Fitting a nanobody to the loops of a putative phage metallopeptidase

Protein loops pose an awkward chemical problem for a binder. Their greasy side chains need covering, but right beside them lie charged groups and exposed backbone that are costly to take out of water. The site here is just such a mixture, with leucine, isoleucine, valine and proline scattered among arginines. It belongs to a putative phage metallopeptidase domain-containing protein from Planctomycetota, and the sequence may represent only one domain.

The target: MKGASFDFCHAIRRLCDDLTIRLPEFRHIDMDQVAIGFAQARRSVPYGLQAKLTPMRFENGNLVTRRGRHNWTIRRLFAGEQEILYILTFYLPRFQEQTFREKLITICHELYHISADFNGDIRRLGGRYHVHSHSQNEYDRQMGEFVDQYLKLNPPKELCHFLNFNFRQLEQEYGSVVGLKIPIPKMLRIPDLRTA

The starting binder, a 121-residue nanobody: QVQLVESGGGLVQAGGSLRLSCAASGYIFGIIFMGWFRQAPGKEREGVAAMLTDGAFMLYADSVKGRFTISRDKGKNTVYLQMDSLKPEDTATYYCAAADPNYPKSKWDHWGQGTQVTVSS

Modelled complex:
């Protein structure tokens, strides 16, 4: 059907809203402060980035970080009066080429990178439980457990329906795939007092 | 276009205090950093203090640490420089400046006309 479209970012938002309500591990996330966008992947193969979470703050939610001999900040982003603390970017078609389960794992993975304090920082593993021998595989296994927990709660099936398609099937079913492209903010060097 | 207007300069005796104000107006969208510079006759302009517009981060020149305090009103585009324990060496024209990273090189892009501070011994 020509002229029809599928709003990918809206579909992701609806799913993430439900995930953050149903899973205790994500209940601290306010999706009104997460901007959702997509970008085109350079290759259509399943390897490489499928999604990325961009934090809008630094350590402990600070607006400023020191790198080398300079201080850096990021320009704050707002949707209306709501400050955006995170940008969640999906790389299409690559994300959509994953299996149903892999797509849910990817979404949970990116949401789990959000700080437990929901302060614009990434989640930081601290304390005595440092996982230096449990790299990506252990992390993905944990996300798989979250996915199983979510599905056992019998969420509305309409929320996940689009995850059953690869990208071409999604276009065939709904027409063009549309969404928001959100530029990733660059770090800004804070001028020092000697650069006048 | 951004306008910066300084006020609060004057003559004060050594050991005294002054409070400078800088009001920003016009198209201030994009200003992330505001601060104070000073220039004494025959000398190069030097930085004094600066802060992020949200008030979370401040810088001070070593020569003024502990004596000067930069601050701002919440929700206002006005920054202040509280100058305590003034010395004759603090005598200078004080300029307000602002940085907008949309201009190249993360530089101080906007400047006021300056206000004179004179500290007599």
């Amino acid at each position: 059907m020509k002229g029809a479209s599928f709003d990918f970012c809206h579909a992701i938002r609806r799913l993430c809203d439900d995930l953050t309500i149903r899973l205790p591990e994500f209940r601290h996330i306010d999706m009104d402060q997460v901007a959702i966008g997509f970008a085109q992947a350079r290759r259509s193969v399943p390897y490489g980035l499928q999604a990325k979470l961009t934090p809008m703050r630094f350590e402990n939610g600070n607006l400023v970080t020191r790198r080398g001999r300079h201080n850096w900040t990021i320009r704050r982003l707002f949707a209306g009066e709501q400050e955006i603390l995170y940008i969640l970017t999906f790389y299409l078609p690559r994300f959509q080429e994953q299996t149903f389960r892999e797509k849910l794992i990817t979404i949970c993975h990116e949401l789990y990178h959000i700080s437990a304090d929901f302060n614009g920082d990434i989640r930081r593993l601290g304390g005595r439980y440092h996982v230096h021998s449990h790299s990506q595989n252990e992390y993905d296994r944990q996300m798989g457990e979250f996915v199983d927990q979510y599905l056992k709660l019998n969420p509305p099936k309409e929320l996940c329906h689009f995850l059953n398609f690869n990208f071409r099937q999604l276009e065939q079913e709904y027409g063009s795939v549309v969404g928001l492209k959100i530029p990733i903010p660059k770090m800004l060097r804070i001028p020092d007092l000697r650069t006048a | 276009q951004v306008q910066l207007v300084e006020s609060g300069g004057g003559l004060v005796q050594a050991g005294g205090s002054l409070r400078l104000s800088c009001a920003a107006s016009g198209y201030i969208f994009g200003i992330i950093f505001m601060g104070w510079f000073r220039q004494a006759p025959g000398k190069e302009r030097e930085g004094v203090a600066a802060m992020l517009t949200d008030g979370a981060f401040m810088l001070y020149a070593d020569s003024v640490k502990g004596r000067f305090t930069i601050s701002r009103d919440k929700g206002k585009n006005t920054v202040y420089l509280q100058m305590d324990s003034l010395k004759p060496e603090d005598t200078a024209t004080y300029y307000c400046a602002a940085a907008d990273p949309n201009y190249p090189k993360s530089k101080w892009d906007h400047w006021g006309q300056g206000t004179q501070v004179t500290v007599s011994s």

Every structure and binding outcome here is computed, not measured. Residues are numbered sequentially along each chain, with no antibody numbering scheme. A script picks the substitutions, and each mutant is made from and compared with the best design so far, the baseline.

We begin with I32W in the binder's first binding loop, CDR1, where the isoleucine only grazes the target's T73, R75 and L188. The mutation is predicted to compromise affinity, and it is dropped. The mutant has no reliable docked arrangement, so there are no new contacts to read. Tryptophan's broad double ring may be an awkward shape for this space.

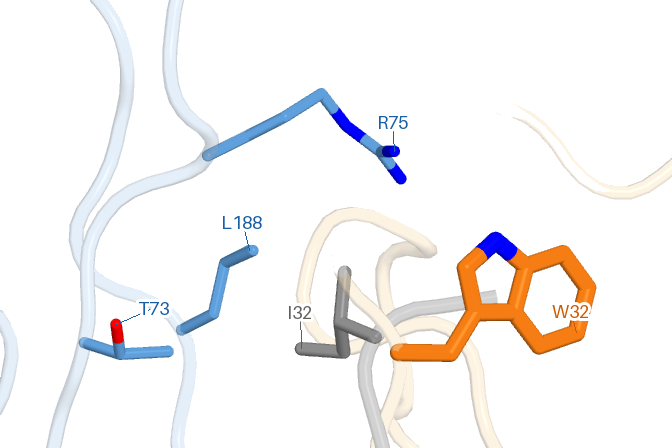
I32W laid onto the baseline pose near target T73, R75 and L188, with the old side chain gray, the new one orange and target residues blue. Only one of the repeated predictions is pictured each time, with dashes for its possible hydrogen bonds; the text follows the consensus of the predictions, so the two can differ.

W108Y changes CDR3, where the tryptophan lies against the target's P191 and A196 and hydrogen bonds to the backbone of D192. In this model, the substitution appears to leave the binder better at binding, and it becomes the baseline. Tyrosine keeps the P191 contact but gives up the other two, and the binder's S106 loses its bond to the backbone of target R189. Those losses don't explain a gain, though a smaller ring may sit more comfortably against the proline.

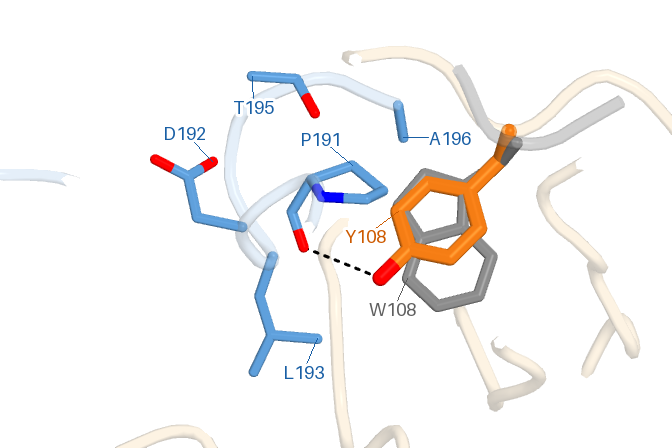
W108Y beside target P191, D192, L193, T195 and A196.

A99L enlarges a CDR3 alanine that also touches target P191. This variant's predicted affinity falls sharply, and no dependable pose emerges. If the alanine's methyl group already fills the gap, leucine would push the proline away, however well matched their chemistry.

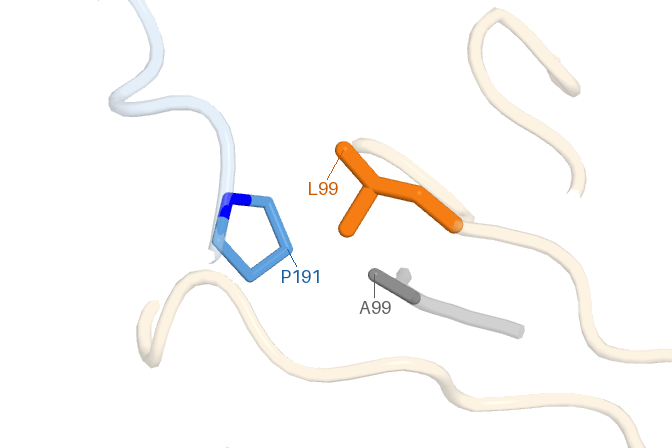
A99L next to target P191.

In CDR2, F57T replaces a phenylalanine that rests against the target's V64, N71 and I190. The mutation is expected to compromise affinity severely, and the model cannot place the binder with any certainty. The phenyl ring bridges residues far apart in the target's sequence, a span that threonine is probably too short to cover.

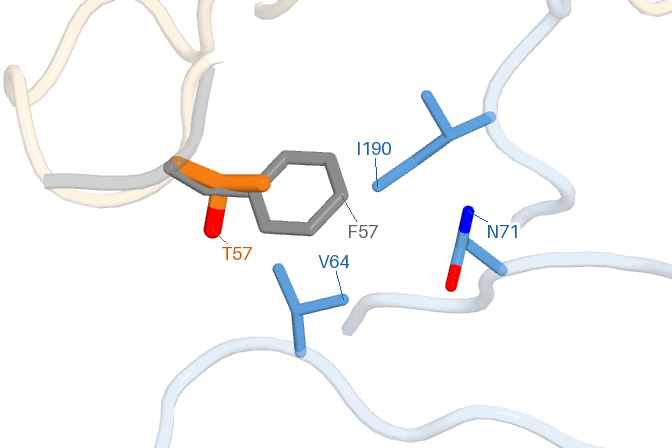
F57T overlaid on the baseline pose, with target V64, N71 and I190.

F57A puts a plain methyl group in place of that same ring, facing target V64, N71 and I190. The modelled binder comes out far worse at binding, again without a settled pose. Alanine has no hydroxyl to bury, so the loss of the ring's surface looks like a better explanation than threonine's polarity.

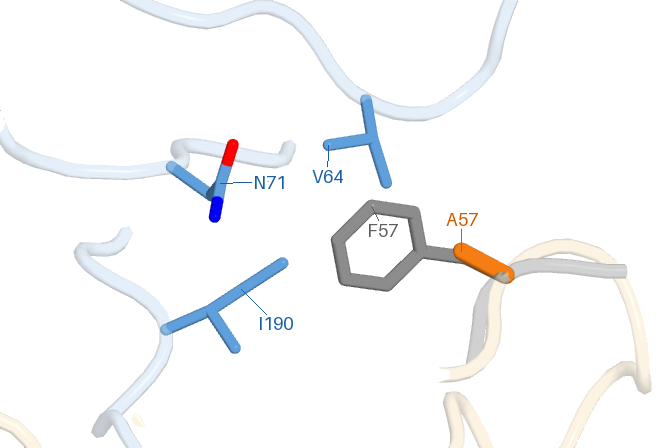
F57A overlaid on the baseline pose, with target V64, N71 and I190.

Next is S106A in CDR3. In the current baseline, the serine hydrogen bonds to target R189 and, through its own backbone, to T195. The variant's computed affinity is about the same, so serine stays. Alanine trades those bonds for close contact with target R189 and P191. A little nonpolar packing seems to be worth roughly as much here as the hydrogen bonds, which must compete with water.

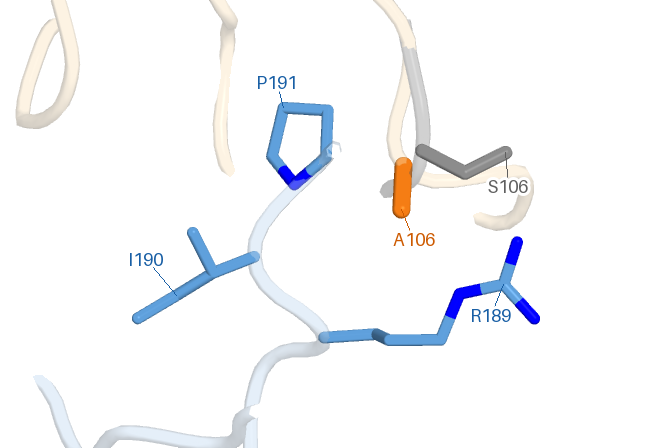
S106A alongside target R189, I190 and P191.

A99E brings an acid to the CDR3 position where alanine meets target P191. The mutation is predicted to cut affinity drastically, and it yields no trustworthy complex. Proline offers nothing to offset a buried charge, but neutral leucine fares badly too, so excess size is the simpler inference.

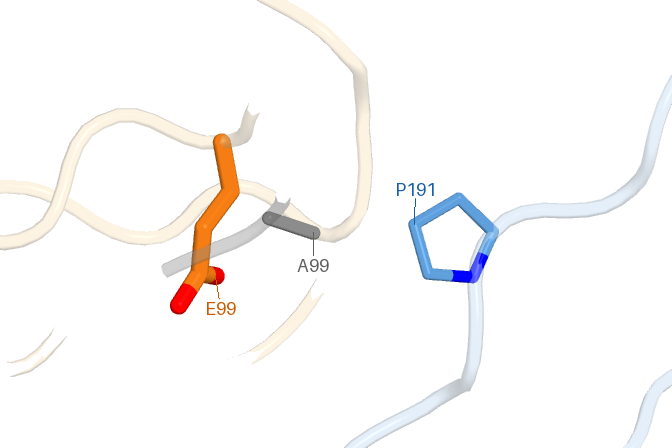
A99E next to target P191.

D100R reverses the charge of a CDR3 residue that has no persistent contact with the target. In the model, this leaves the binder worse at binding, and aspartate is kept. The arginine finds no steady partner either, but the interface shifts around it. The binder's F29 and D54 lose their backbone hydrogen bonds to target R75 and R76, and its A99 leaves P191. In exchange, D54 forms a salt bridge with R76 and the binder's S106 meets P191, while its K105 ends up near the like-charged target R189. Extra positive charge may be unwelcome beside so many arginines, or the aspartate may help shape CDR3.

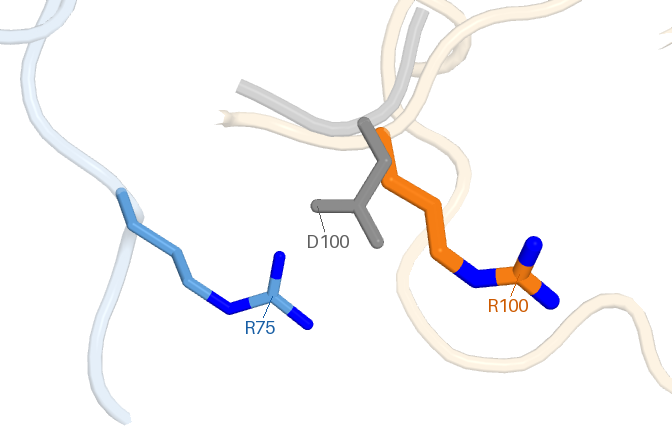
D100R with target R75.

F57P returns to the CDR2 ring that covers target V64, N71 and I190. The variant's predicted affinity drops steeply, with no clear docking. Proline is nonpolar and cyclic, but its ring curls back onto the backbone and presumably cannot reach where phenylalanine does. It may strain the loop as well.

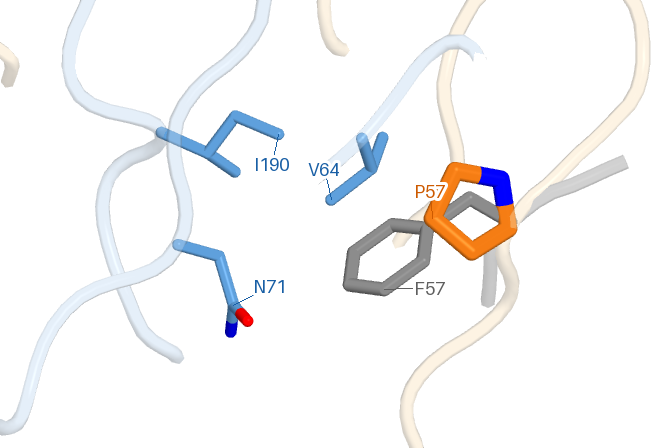
F57P superimposed on the baseline pose, with target V64, N71 and I190.

F29L alters a CDR1 residue whose backbone hydrogen bonds to target R75. The mutation is predicted to spare affinity without improving it, and the baseline is unchanged. Leucine makes the same bond. Since that contact comes from the main chain, swapping one hydrophobic side chain for another plausibly matters little.

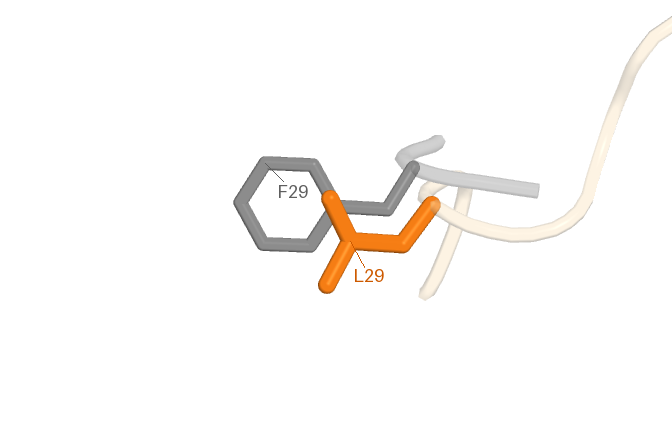
F29L, with no target residue close enough to be drawn.

I32V trims a carbon from the CDR1 isoleucine, which in this baseline leans on target L188. In the model, the binder appears far worse at binding and has no convincing pose. Valine may fall short of L188, although the penalty is surprisingly large for so small a change. Together with the tryptophan result, this suggests a position sensitive to exact fit.

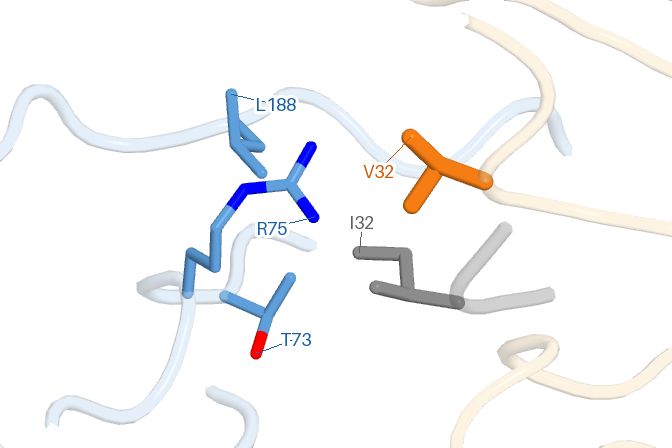
I32V near target T73, R75 and L188.

One step along CDR1, F33P replaces a phenylalanine nestled against target I190 and P191. Computed affinity decreases greatly, and the binder's placement becomes uncertain. Proline removes both the aromatic surface and a backbone NH, so lost packing and a distorted loop are each possible causes.

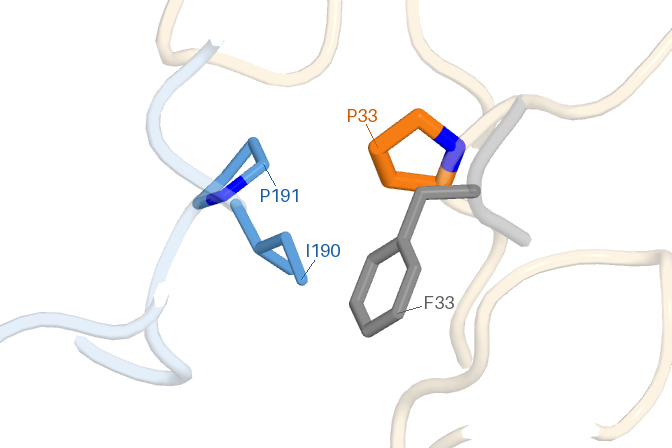
F33P facing target I190 and P191.

A50S adds a hydroxyl to a CDR2 alanine that just brushes target L193. The mutation is expected to weaken binding and is not carried forward. Serine brushes L193 in the same way, but other contacts move. As with D100R, the binder's F29 and D54 lose their backbone bonds to target R75 and R76, its A99 leaves P191, and D54 gains a salt bridge with R76. The binder's F33 also reaches target T73, and its S106 bonds to the backbone of R189. A polar group may suit the leucine's surroundings poorly, though the local contact doesn't explain the result.

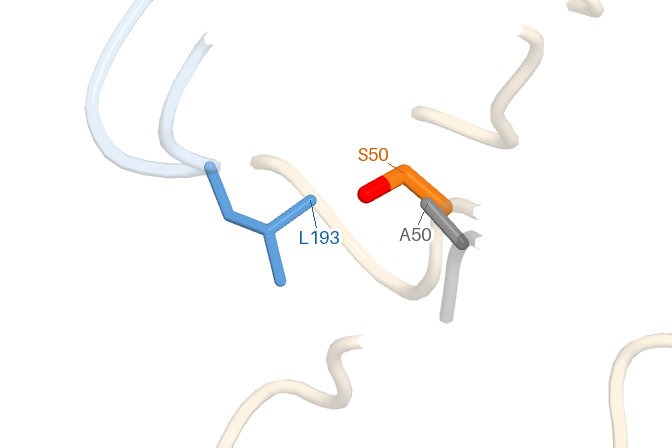
A50S beside target L193.

P101F exchanges a CDR3 proline that sits against target L188. In this model, the binder appears better at binding, and the substitution joins W108Y in the baseline. Phenylalanine keeps the L188 contact. The binder's S106 now lies against target R189 and bonds to its backbone, while Y108 bonds to the backbone of D192. The larger ring probably covers the leucine better, and removing proline's constraint may let CDR3 settle along the target's main chain.

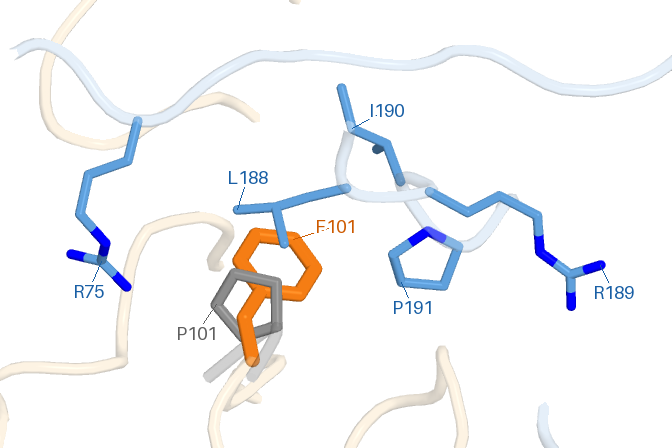
P101F with target R75, L188, R189, I190 and P191.

F57Q offers a longer, polar side chain where the CDR2 phenylalanine meets target V64, N71 and I190. The variant's affinity is predicted to plunge, and no credible pose is found. Glutamine could in principle hydrogen bond with N71, but like threonine, alanine and proline, it lacks the broad hydrophobic face that this patch seems to need.

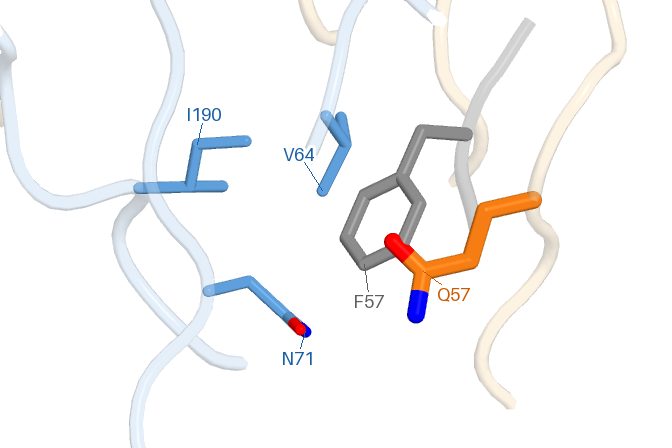
F57Q beside target V64, N71 and I190.

Y108N changes the CDR3 tyrosine that lies on target P191 and bonds to the backbone of D192. The mutation is predicted to compromise affinity badly, leaving the docking unresolved. Asparagine can form hydrogen bonds, but it is short and has no ring. Aromatic faces stack well on proline, which may be why both tryptophan and tyrosine are accommodated here.

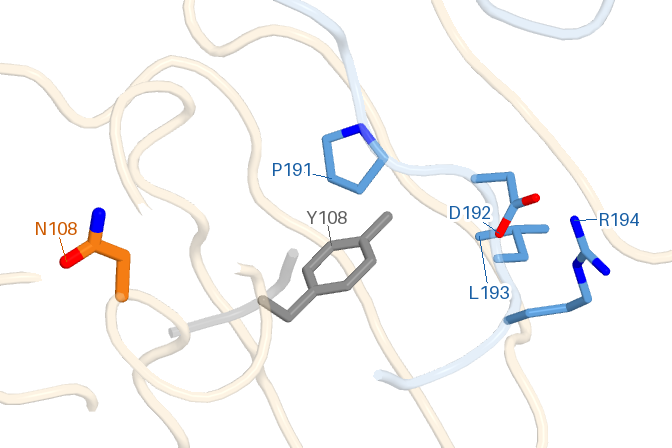
Y108N laid onto the baseline pose, with target P191, D192, L193 and R194.

I32Y revisits the CDR1 isoleucine, now only lightly touching target T73 and L188. The modelled binder is better at binding, and this mutant becomes the baseline. Tyrosine presses against L188 and hydrogen bonds to the backbone of target R189. The binder's I31 gains a backbone bond to target R75, its L52 meets T73, and its D54 bonds to the backbone of R76. The binder's S106 gives up its own bond to the R189 backbone, and its F37 leaves target T195. A slim ring with a hydroxyl tip seems to supply reach that valine lacks without tryptophan's width, though those two were tried on earlier baselines.

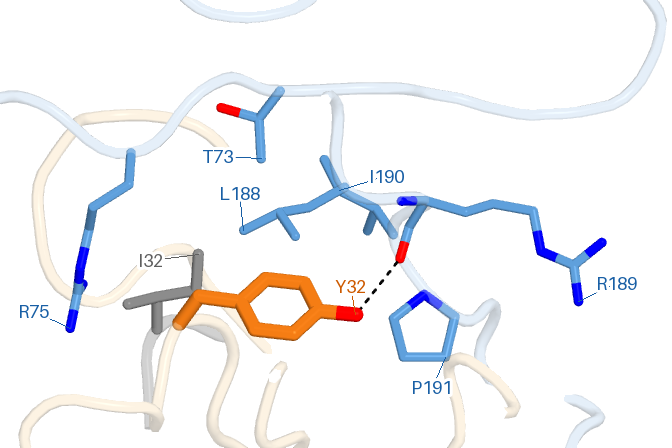
I32Y among target T73, R75, L188, R189, I190 and P191.

G30D places an acid at a CDR1 glycine that has no lasting target contact in this baseline. The variant's predicted affinity decreases sharply, so glycine stays. Aspartate does form a salt bridge with target R75, but the binder loses both the backbone bond from I31 to R75 and the bond from D54 to the backbone of target R76. Glycine may permit a loop shape that aspartate cannot, or the new ion pair may pull the arginine out of position.

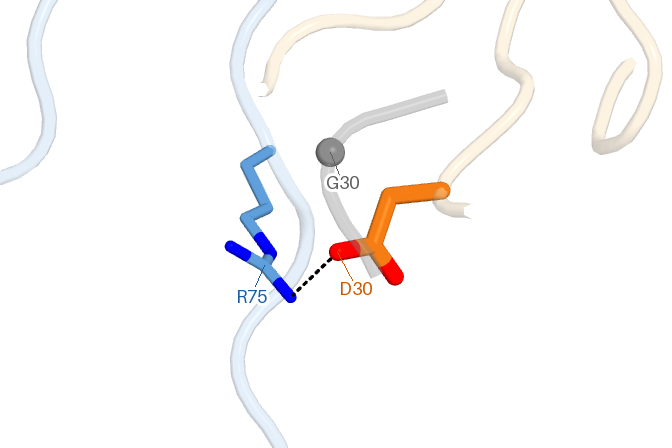
G30D next to target R75.

The best design is therefore I32Y/P101F/W108Y. It is predicted to bind far better than the starting nanobody, and its modelled interface is a confident one.

Its sequence: QVQLVESGGGLVQAGGSLRLSCAASGYIFGIYFMGWFRQAPGKEREGVAAMLTDGAFMLYADSVKGRFTISRDKGKNTVYLQMDSLKPEDTATYYCAAADFNYPKSKYDHWGQGTQVTVSS

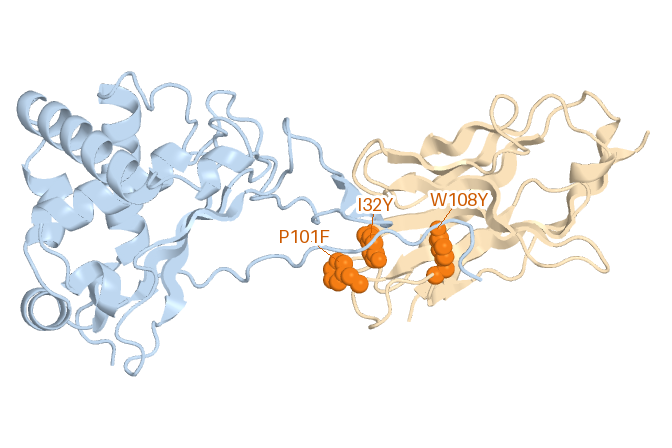
The final complex, with the target pale blue, the binder pale orange and the side chains that differ from the start as orange spheres.

The predictions favor a binder that lays aromatic rings along the target's L188 to L193 stretch and hydrogen bonds to its backbone. On the binder, that means Y32 and F101 against target L188, F33 against I190 and P191, and Y108 against P191, with both tyrosines also bonding to the target's main chain. The binder's F57 ties target I190 to V64 and N71, and none of the smaller or more polar replacements tried can stand in for it.

Around those rings, the models favor keeping the binder's A99 and A50 small and nonpolar, and retaining G30 and D100. Its F29, I31 and D54 hold target R75 and R76 largely through backbone bonds. Its L52 covers target L63 and T73, and its L59 and framework G47 meet L193, although those three were never varied. There is some freedom at binder positions 29 and 106, where leucine and alanine respectively are tolerated.

The changes to avoid, by these predictions, are removing the interface rings, crowding position 99, putting tryptophan or valine at 32, and adding positive charge at 100. The target's arginines may look like an invitation to make salt bridges, but each mutant seen to gain one also loses backbone hydrogen bonds and is predicted to bind worse.